Engineer: What surface does this nanobody cover on its target, the calponin-homology domain of Drosophila melanogaster protein sickie?

The target sequence is: RDYAEIYTDWANYYLERAKSKRKVTDLSADCRDGLLLAEVIEAVTSFKVPDLVKKPKNQQQMFDNVNSCLHVLRSQSVGGLENITTNDICAGRLKAVLALFFALSRFKQ

The starting binder is: QLQLVESGGGLVQAGGSMRLSCAASRNVELYLLGWHRQAPGKQRELVAKISGSTTTYADSVKGRFTISRDNTKNTVYLQMNSLKVEDTAVYYCAAISFETLEEYWGQGTQVTVSS

Folding the sequences together gives this model.
Amino acid sequence: RDYAEIYTDWANYYLERAKSKRKVTDLSADCRDGLLLAEVIEAVTSFKVPDLVKKPKNQQQMFDNVNSCLHVLRSQSVGGLENITTNDICAGRLKAVLALFFALSRFKQ
Amino acid sequence: QLQLVESGGGLVQAGGSMRLSCAASRNVELYLLGWHRQAPGKQRELVAKISGSTTTYADSVKGRFTISRDNTKNTVYLQMNSLKVEDTAVYYCAAISFETLEEYWGQGTQVTVSS
């Protein structure tokens, strides 16, 4: 019933199976720079997110990373992303992050 | 569906040890497994959870409790050492499917720690 906790554990399960050194500790905050989100996407779906800025130093670079993540998912026909914006994810808005993970988990199943 | 049955609870003196077991009705490799507890008049709280090789503990039990699992027996364990009166509660086994996100709970086992 705490979906933030459930999706945190879900993401970490796949990151561990992918042998990632990253862990999710705060789901919405950790997605803001796009790098952790890109790793989760690859671990869950095998879709590689291109053109990531590996050490983002400003909001525009974080926006570009998150935008690349959403673009990959949309290009691969992941449904349920219509009302999720790059800005919402970069702002750490929990409802948008939960909607994103819900879409990703349903696509995986 | 998945069924969970706890065992191993009872009465123990403060400072003592106890091991709880939770038998699952099928393989639990693709589940988040955990122990929760509810003391009288309090809300249910997470005690420990295990996913893959990763374990997480509530601060109040860290260093004293150990969660583990044996996938060949479809069983998850909670080893409780250095027990305190404050650990007195009903302990529940819980599982969340990583595939469906469905949540399953056992009926609970009472642990009573006497001073």

Analyst: It covers a mostly helical patch that mixes acidic, aromatic and aliphatic side chains. All structures and binding changes here come from computed predictions for each variant, not from measurements. Numbering is sequential along each chain, with no antibody scheme. Replacements are always in the binder, and the starting design is the initial running best.

Engineer: How does I96A+E99L+E103M in CDR3 fare?

Analyst: It is predicted to bind worse. In the starting binder, Ile96 rests against target Ile6, Glu99 makes a backbone hydrogen bond to target Gln109, and Glu103 grazes target Arg1. Alanine may leave Ile6 poorly covered, but the variant has no reliable placement, so its contacts are unknown.

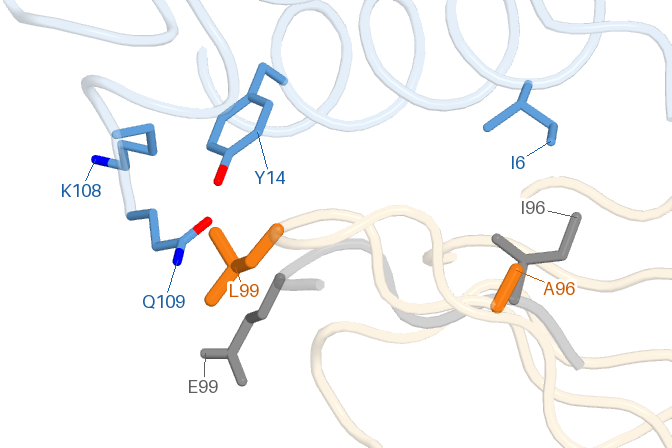
E99L and I96A are shown near target Ile6, Tyr14 and Gln109, with old side chains gray, new ones orange and target residues blue. Throughout, dashed lines are the polar contacts of just the one model drawn; the text follows the consensus of the predictions, so the two can differ.

Engineer: What about K49Y+G52M in CDR2?

Analyst: That scores below the running best. Binder Lys49 forms salt bridges with target Glu5 and Asp9, while binder Gly52 lightly touches target Tyr13 and Glu16. The new arrangement is uncertain, though tyrosine lacks the charge those bridges need.

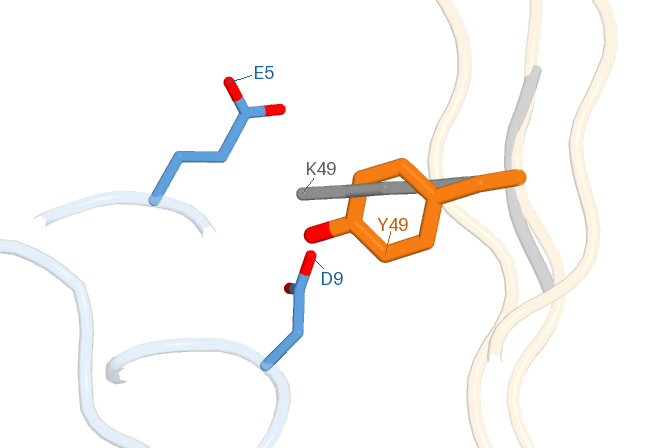
K49Y is overlaid on the earlier pose beside target Glu5 and Asp9.

Engineer: And K49D+L101F?

Analyst: The pair is predicted to be deleterious. Aspartate would face the same two target acids with a repelling charge, and phenylalanine enlarges the CDR3 leucine that lies against target Tyr7. Without a dependable pose, repulsion is only a plausible cause.

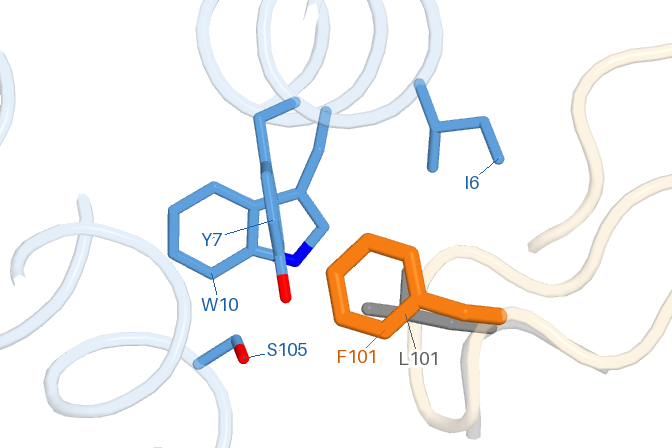
L101F is overlaid on the earlier pose among target Ile6, Tyr7, Trp10 and Ser105.

Engineer: What does S53E+T54R+L101I do?

Analyst: It is predicted to bind worse, and its geometry is unresolved. Binder Ser53 originally hydrogen bonds to target Glu16, and binder Thr54 brushes target Glu16 and Lys23. The new glutamate might repel Glu16, while isoleucine changes the shape offered to target Tyr7.

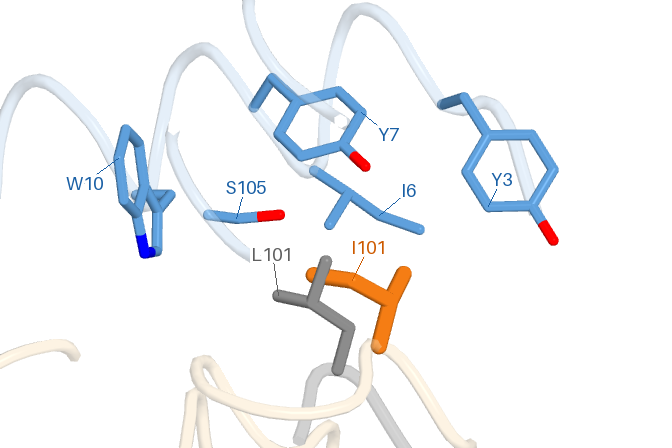
L101I appears with target Ile6, Tyr7 and Trp10.

Engineer: How about G52K+S53K+E99S?

Analyst: This variant scores below the running best. Lysines near target Glu16 look complementary, yet no convincing complex emerges. Two long side chains may fit poorly where the binder has glycine and serine, and the residue bonded to target Gln109 changes too.

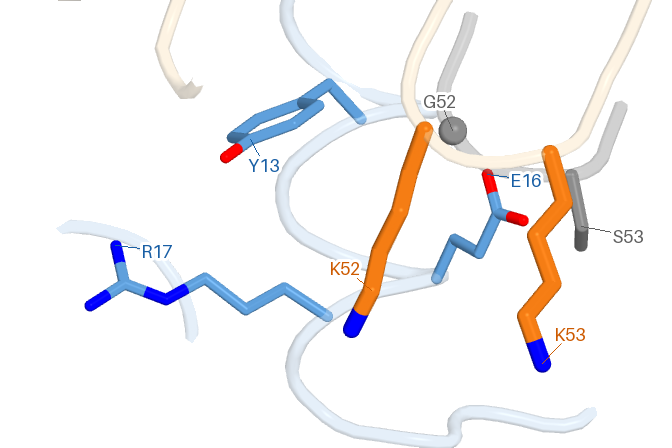
G52K and S53K are drawn with target Tyr13, Glu16 and Arg17.

Engineer: Where does E29V+T54R land?

Analyst: It scores below the running best. Binder Glu29, in CDR1, only skims target Tyr13, and binder Thr54 is similarly peripheral. These faint contacts do not explain the result, and the new ones cannot be assigned.

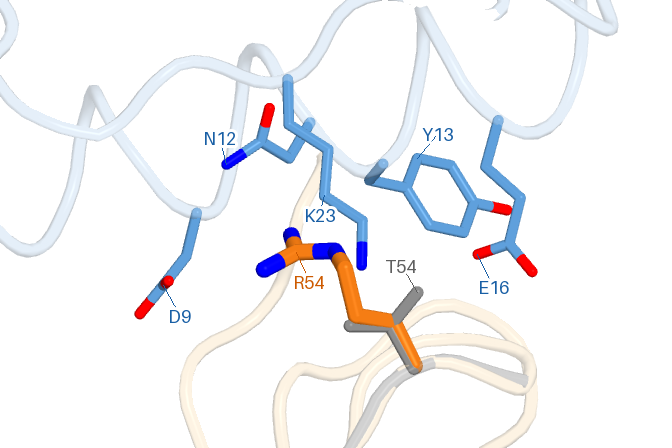
T54R is superimposed on the earlier pose near target Tyr13, Glu16 and Lys23.

Engineer: What happens with E29T+S51E+E99V?

Analyst: It is predicted to be deleterious, with no trustworthy pose. Binder Ser51, in CDR2, sits at the fringe of target Asp9, Tyr13 and Glu16, so glutamate would bring negative charge near two acids. The replacements beside target Tyr13 and Gln109 could also contribute.

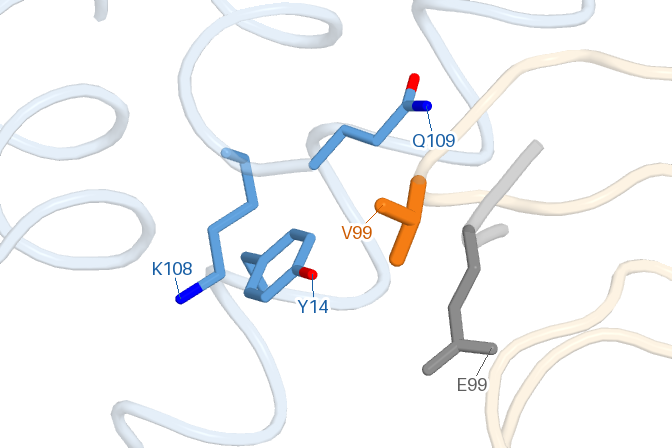
E99V is shown with target Tyr14, Lys108 and Gln109.

Engineer: And E29W+K49H?

Analyst: That variant is predicted to bind worse. Histidine is shorter than lysine and mostly uncharged at neutral pH, so it probably pairs poorly with target Glu5 and Asp9. Tryptophan adds bulk near target Tyr13, but neither side chain can be placed reliably.

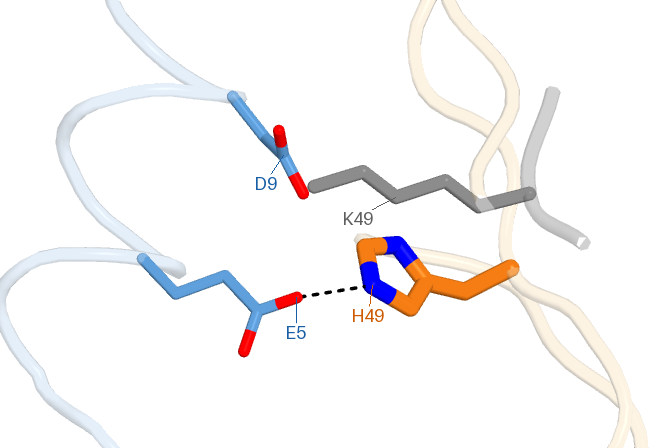
K49H appears beside target Glu5 and Asp9.

Engineer: How does F98R+E99D compare?

Analyst: It scores below the running best. Binder Phe98 nestles against target Asp9, Trp10 and Tyr13, with a backbone hydrogen bond to Trp10. Arginine may be a poor substitute for a ring among those aromatics, and aspartate shortens the residue beside target Gln109. The resulting interface is undetermined.

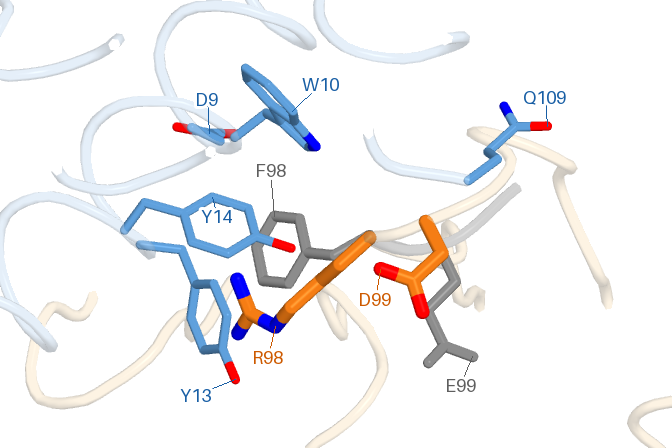
F98R and E99D are drawn with target Asp9, Trp10, Tyr13 and Gln109.

Engineer: What about S51L+T54E?

Analyst: The combination is predicted to be deleterious. Both original residues are small, polar and in glancing contact with target Glu16. Leucine might crowd that edge and glutamate might repel it, but the pose is too uncertain to tell.

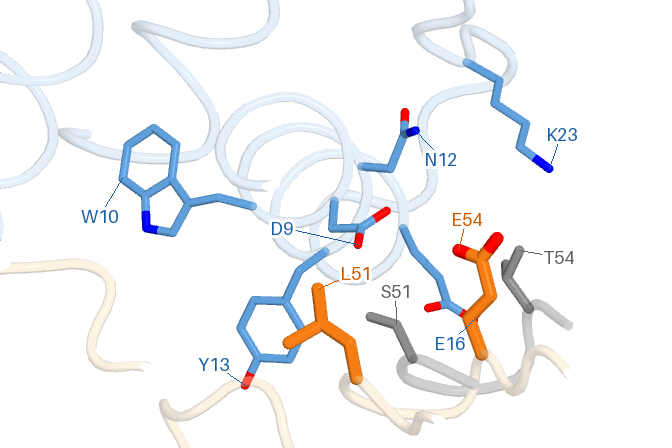
S51L and T54E are shown near target Asp9, Tyr13, Glu16 and Lys23.

Engineer: What comes of E29L+G52P+E99R?

Analyst: It is predicted to bind worse and finds no settled position. Proline restricts the backbone where glycine allows flexibility, which could distort CDR2 beside target Tyr13 and Glu16. The other replacements remove a charge near target Tyr13 and reverse one near target Gln109, so the cause stays open.

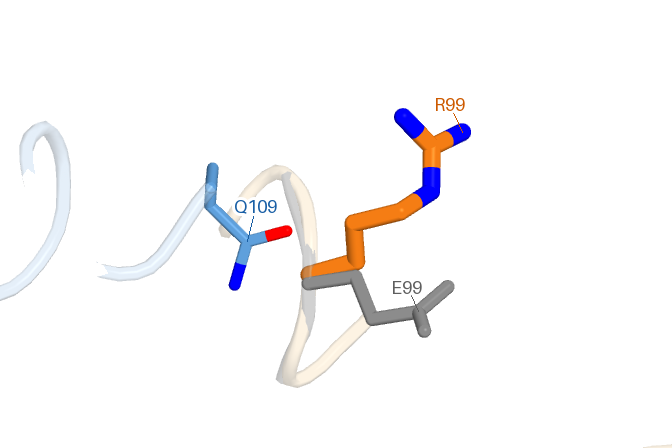
E99R is laid over the earlier pose beside target Gln109.

Engineer: And E29F+K49N+S53H?

Analyst: This scores below the running best. Asparagine cannot form the salt bridges to target Glu5 and Asp9, histidine may disturb the hydrogen bonds to target Glu16, and phenylalanine adds a ring near target Tyr13. That reasoning rests on the old contacts, since the new ones are unclear.

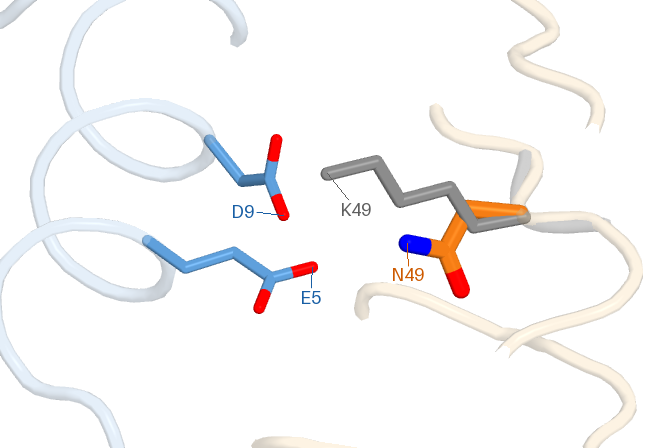
K49N is superimposed on the earlier pose with target Glu5 and Asp9.

Engineer: How does L32Y+F98K+E99H do?

Analyst: It is predicted to be deleterious, without a well-defined complex. Binder Leu32, in CDR1, leans on target Asp9, where tyrosine may be too large. Lysine removes the ring that meets target Trp10 and Tyr13, as arginine does, though binder Glu99 changes in both variants.

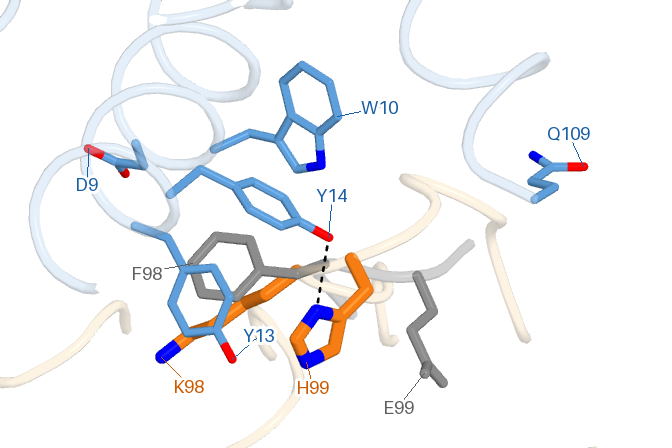
F98K and E99H appear with target Trp10, Tyr13 and Gln109.

Engineer: What about L30V+K49N?

Analyst: The pair is predicted to bind worse. Binder Leu30, in CDR1, lies against target Tyr13, and valine has less reach. The placement is unreliable, but every variant lacking binder Lys49 scores lower, which suggests its charge matters.

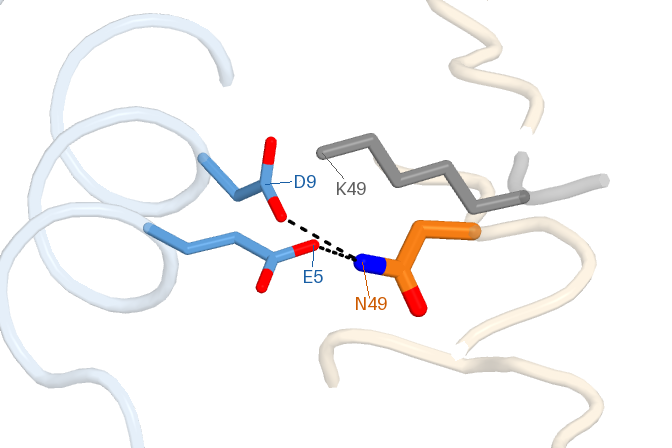
K49N is drawn beside target Glu5 and Asp9.

Engineer: And L30I+G52S+E102D?

Analyst: It is predicted to bind far better and becomes the running best, with all three replacements carried forward. Binder Ser52 hydrogen bonds to target Glu16, which glycine only grazes. Binder Ile30 touches target Tyr13 less than leucine does, and CDR3 position 102 has no persistent target contact before or after.

The interface also shifts elsewhere. Binder Ser53 loses its hydrogen bonds to target Glu16, and the backbone hydrogen bond to target Gln109 passes from binder Glu99 to Thr100. Binder Phe98 gains a backbone hydrogen bond to target Tyr14, and binder Leu101 now presses against target Trp10. A better-seated CDR3 may explain the gain, but no single replacement can take the credit.

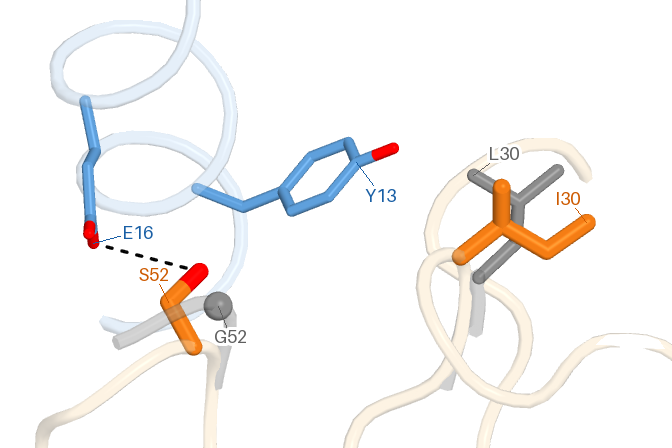
G52S and L30I are shown with target Tyr13 and Glu16.

Engineer: What does S52G+I96L do?

Analyst: It scores above the running best and takes its place, so both replacements stay. Restoring glycine gives up the hydrogen bond to target Glu16, and binder Phe98 loses its bond to target Tyr14. Binder Leu96 covers target Ile6, as isoleucine does. Leucine's different branching may suit that nonpolar spot, though the contacts do not explain the gain. The serine's hydrogen bond appears dispensable, at least alongside Leu96.

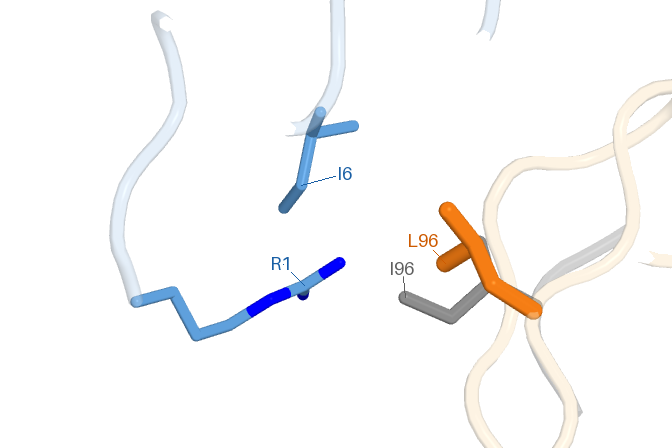
I96L appears with target Arg1 and Ile6.

Engineer: How about E29W+L101W?

Analyst: It is predicted to bind far worse, so the running best stands. Binder Leu101 fits against target Tyr7 and Trp10 and makes a backbone hydrogen bond to target Arg1. Tryptophan loses that bond while keeping both aromatic neighbors and reaching target Ile6, Ser105 and Gln109. Binder Trp29 only brushes target Tyr13 and Arg17, and binder Glu99 gains a hydrogen bond to Tyr13. Broader contact need not mean a better fit: the large ring at 101 may strain CDR3, although either replacement could be responsible.

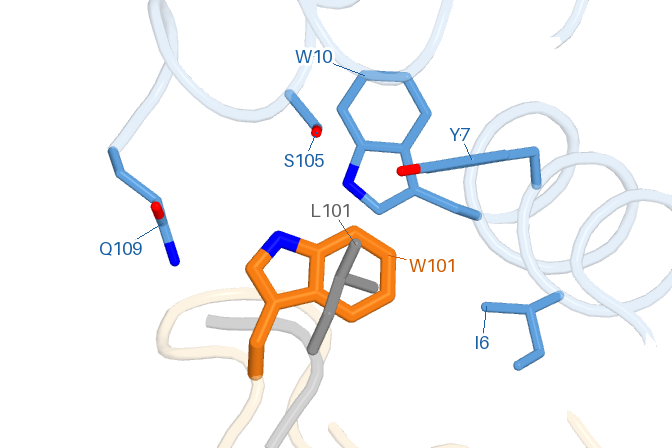
L101W is drawn among target Ile6, Tyr7, Trp10, Ser105 and Gln109.

Engineer: Which design comes out best overall?

Analyst: The one carrying L30I+I96L+E102D relative to the start. It is predicted to bind far better than the starting design, and its interface is modelled with confidence.

Its sequence is: QLQLVESGGGLVQAGGSMRLSCAASRNVEIYLLGWHRQAPGKQRELVAKISGSTTTYADSVKGRFTISRDNTKNTVYLQMNSLKVEDTAVYYCAALSFETLDEYWGQGTQVTVSS

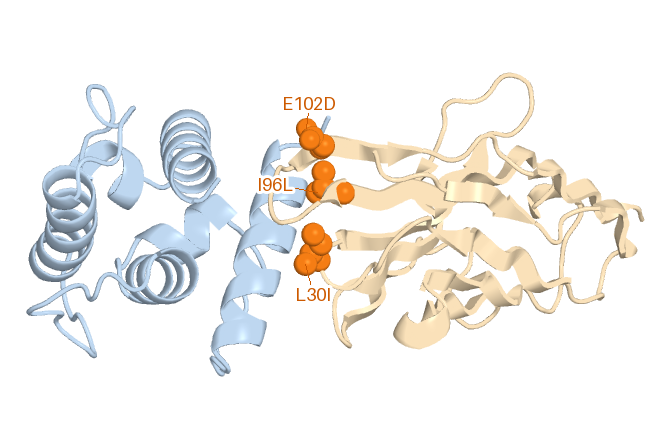
The whole final complex shows the target in pale blue and the binder in pale orange, with side chains that differ from the start as orange spheres.

Engineer: What does this target want from a binder?

Analyst: The predictions favor a hydrophobic CDR3 on the helical face: leucine at 96 against target Ile6, phenylalanine at 98 against target Asp9, Trp10 and Tyr13, and leucine at 101 against target Tyr7 and Trp10. Backbone hydrogen bonds link binder Phe98, Thr100 and Leu101 to target Trp10, Gln109 and Arg1, respectively. At target Asp9, they favor a positive partner, binder Lys49, with binder Leu32 alongside.

They disfavor variants that remove the charge at binder position 49, put a basic residue at 98, shrink 96 to alanine or place an aromatic ring at 101. Variants with bulky or charged side chains at 51 through 54 also score lower. Because every variant combines replacements, these are patterns rather than isolated effects. Overall, the predictions favor keeping the lysine and the aromatic anchor while making conservative changes of shape around them.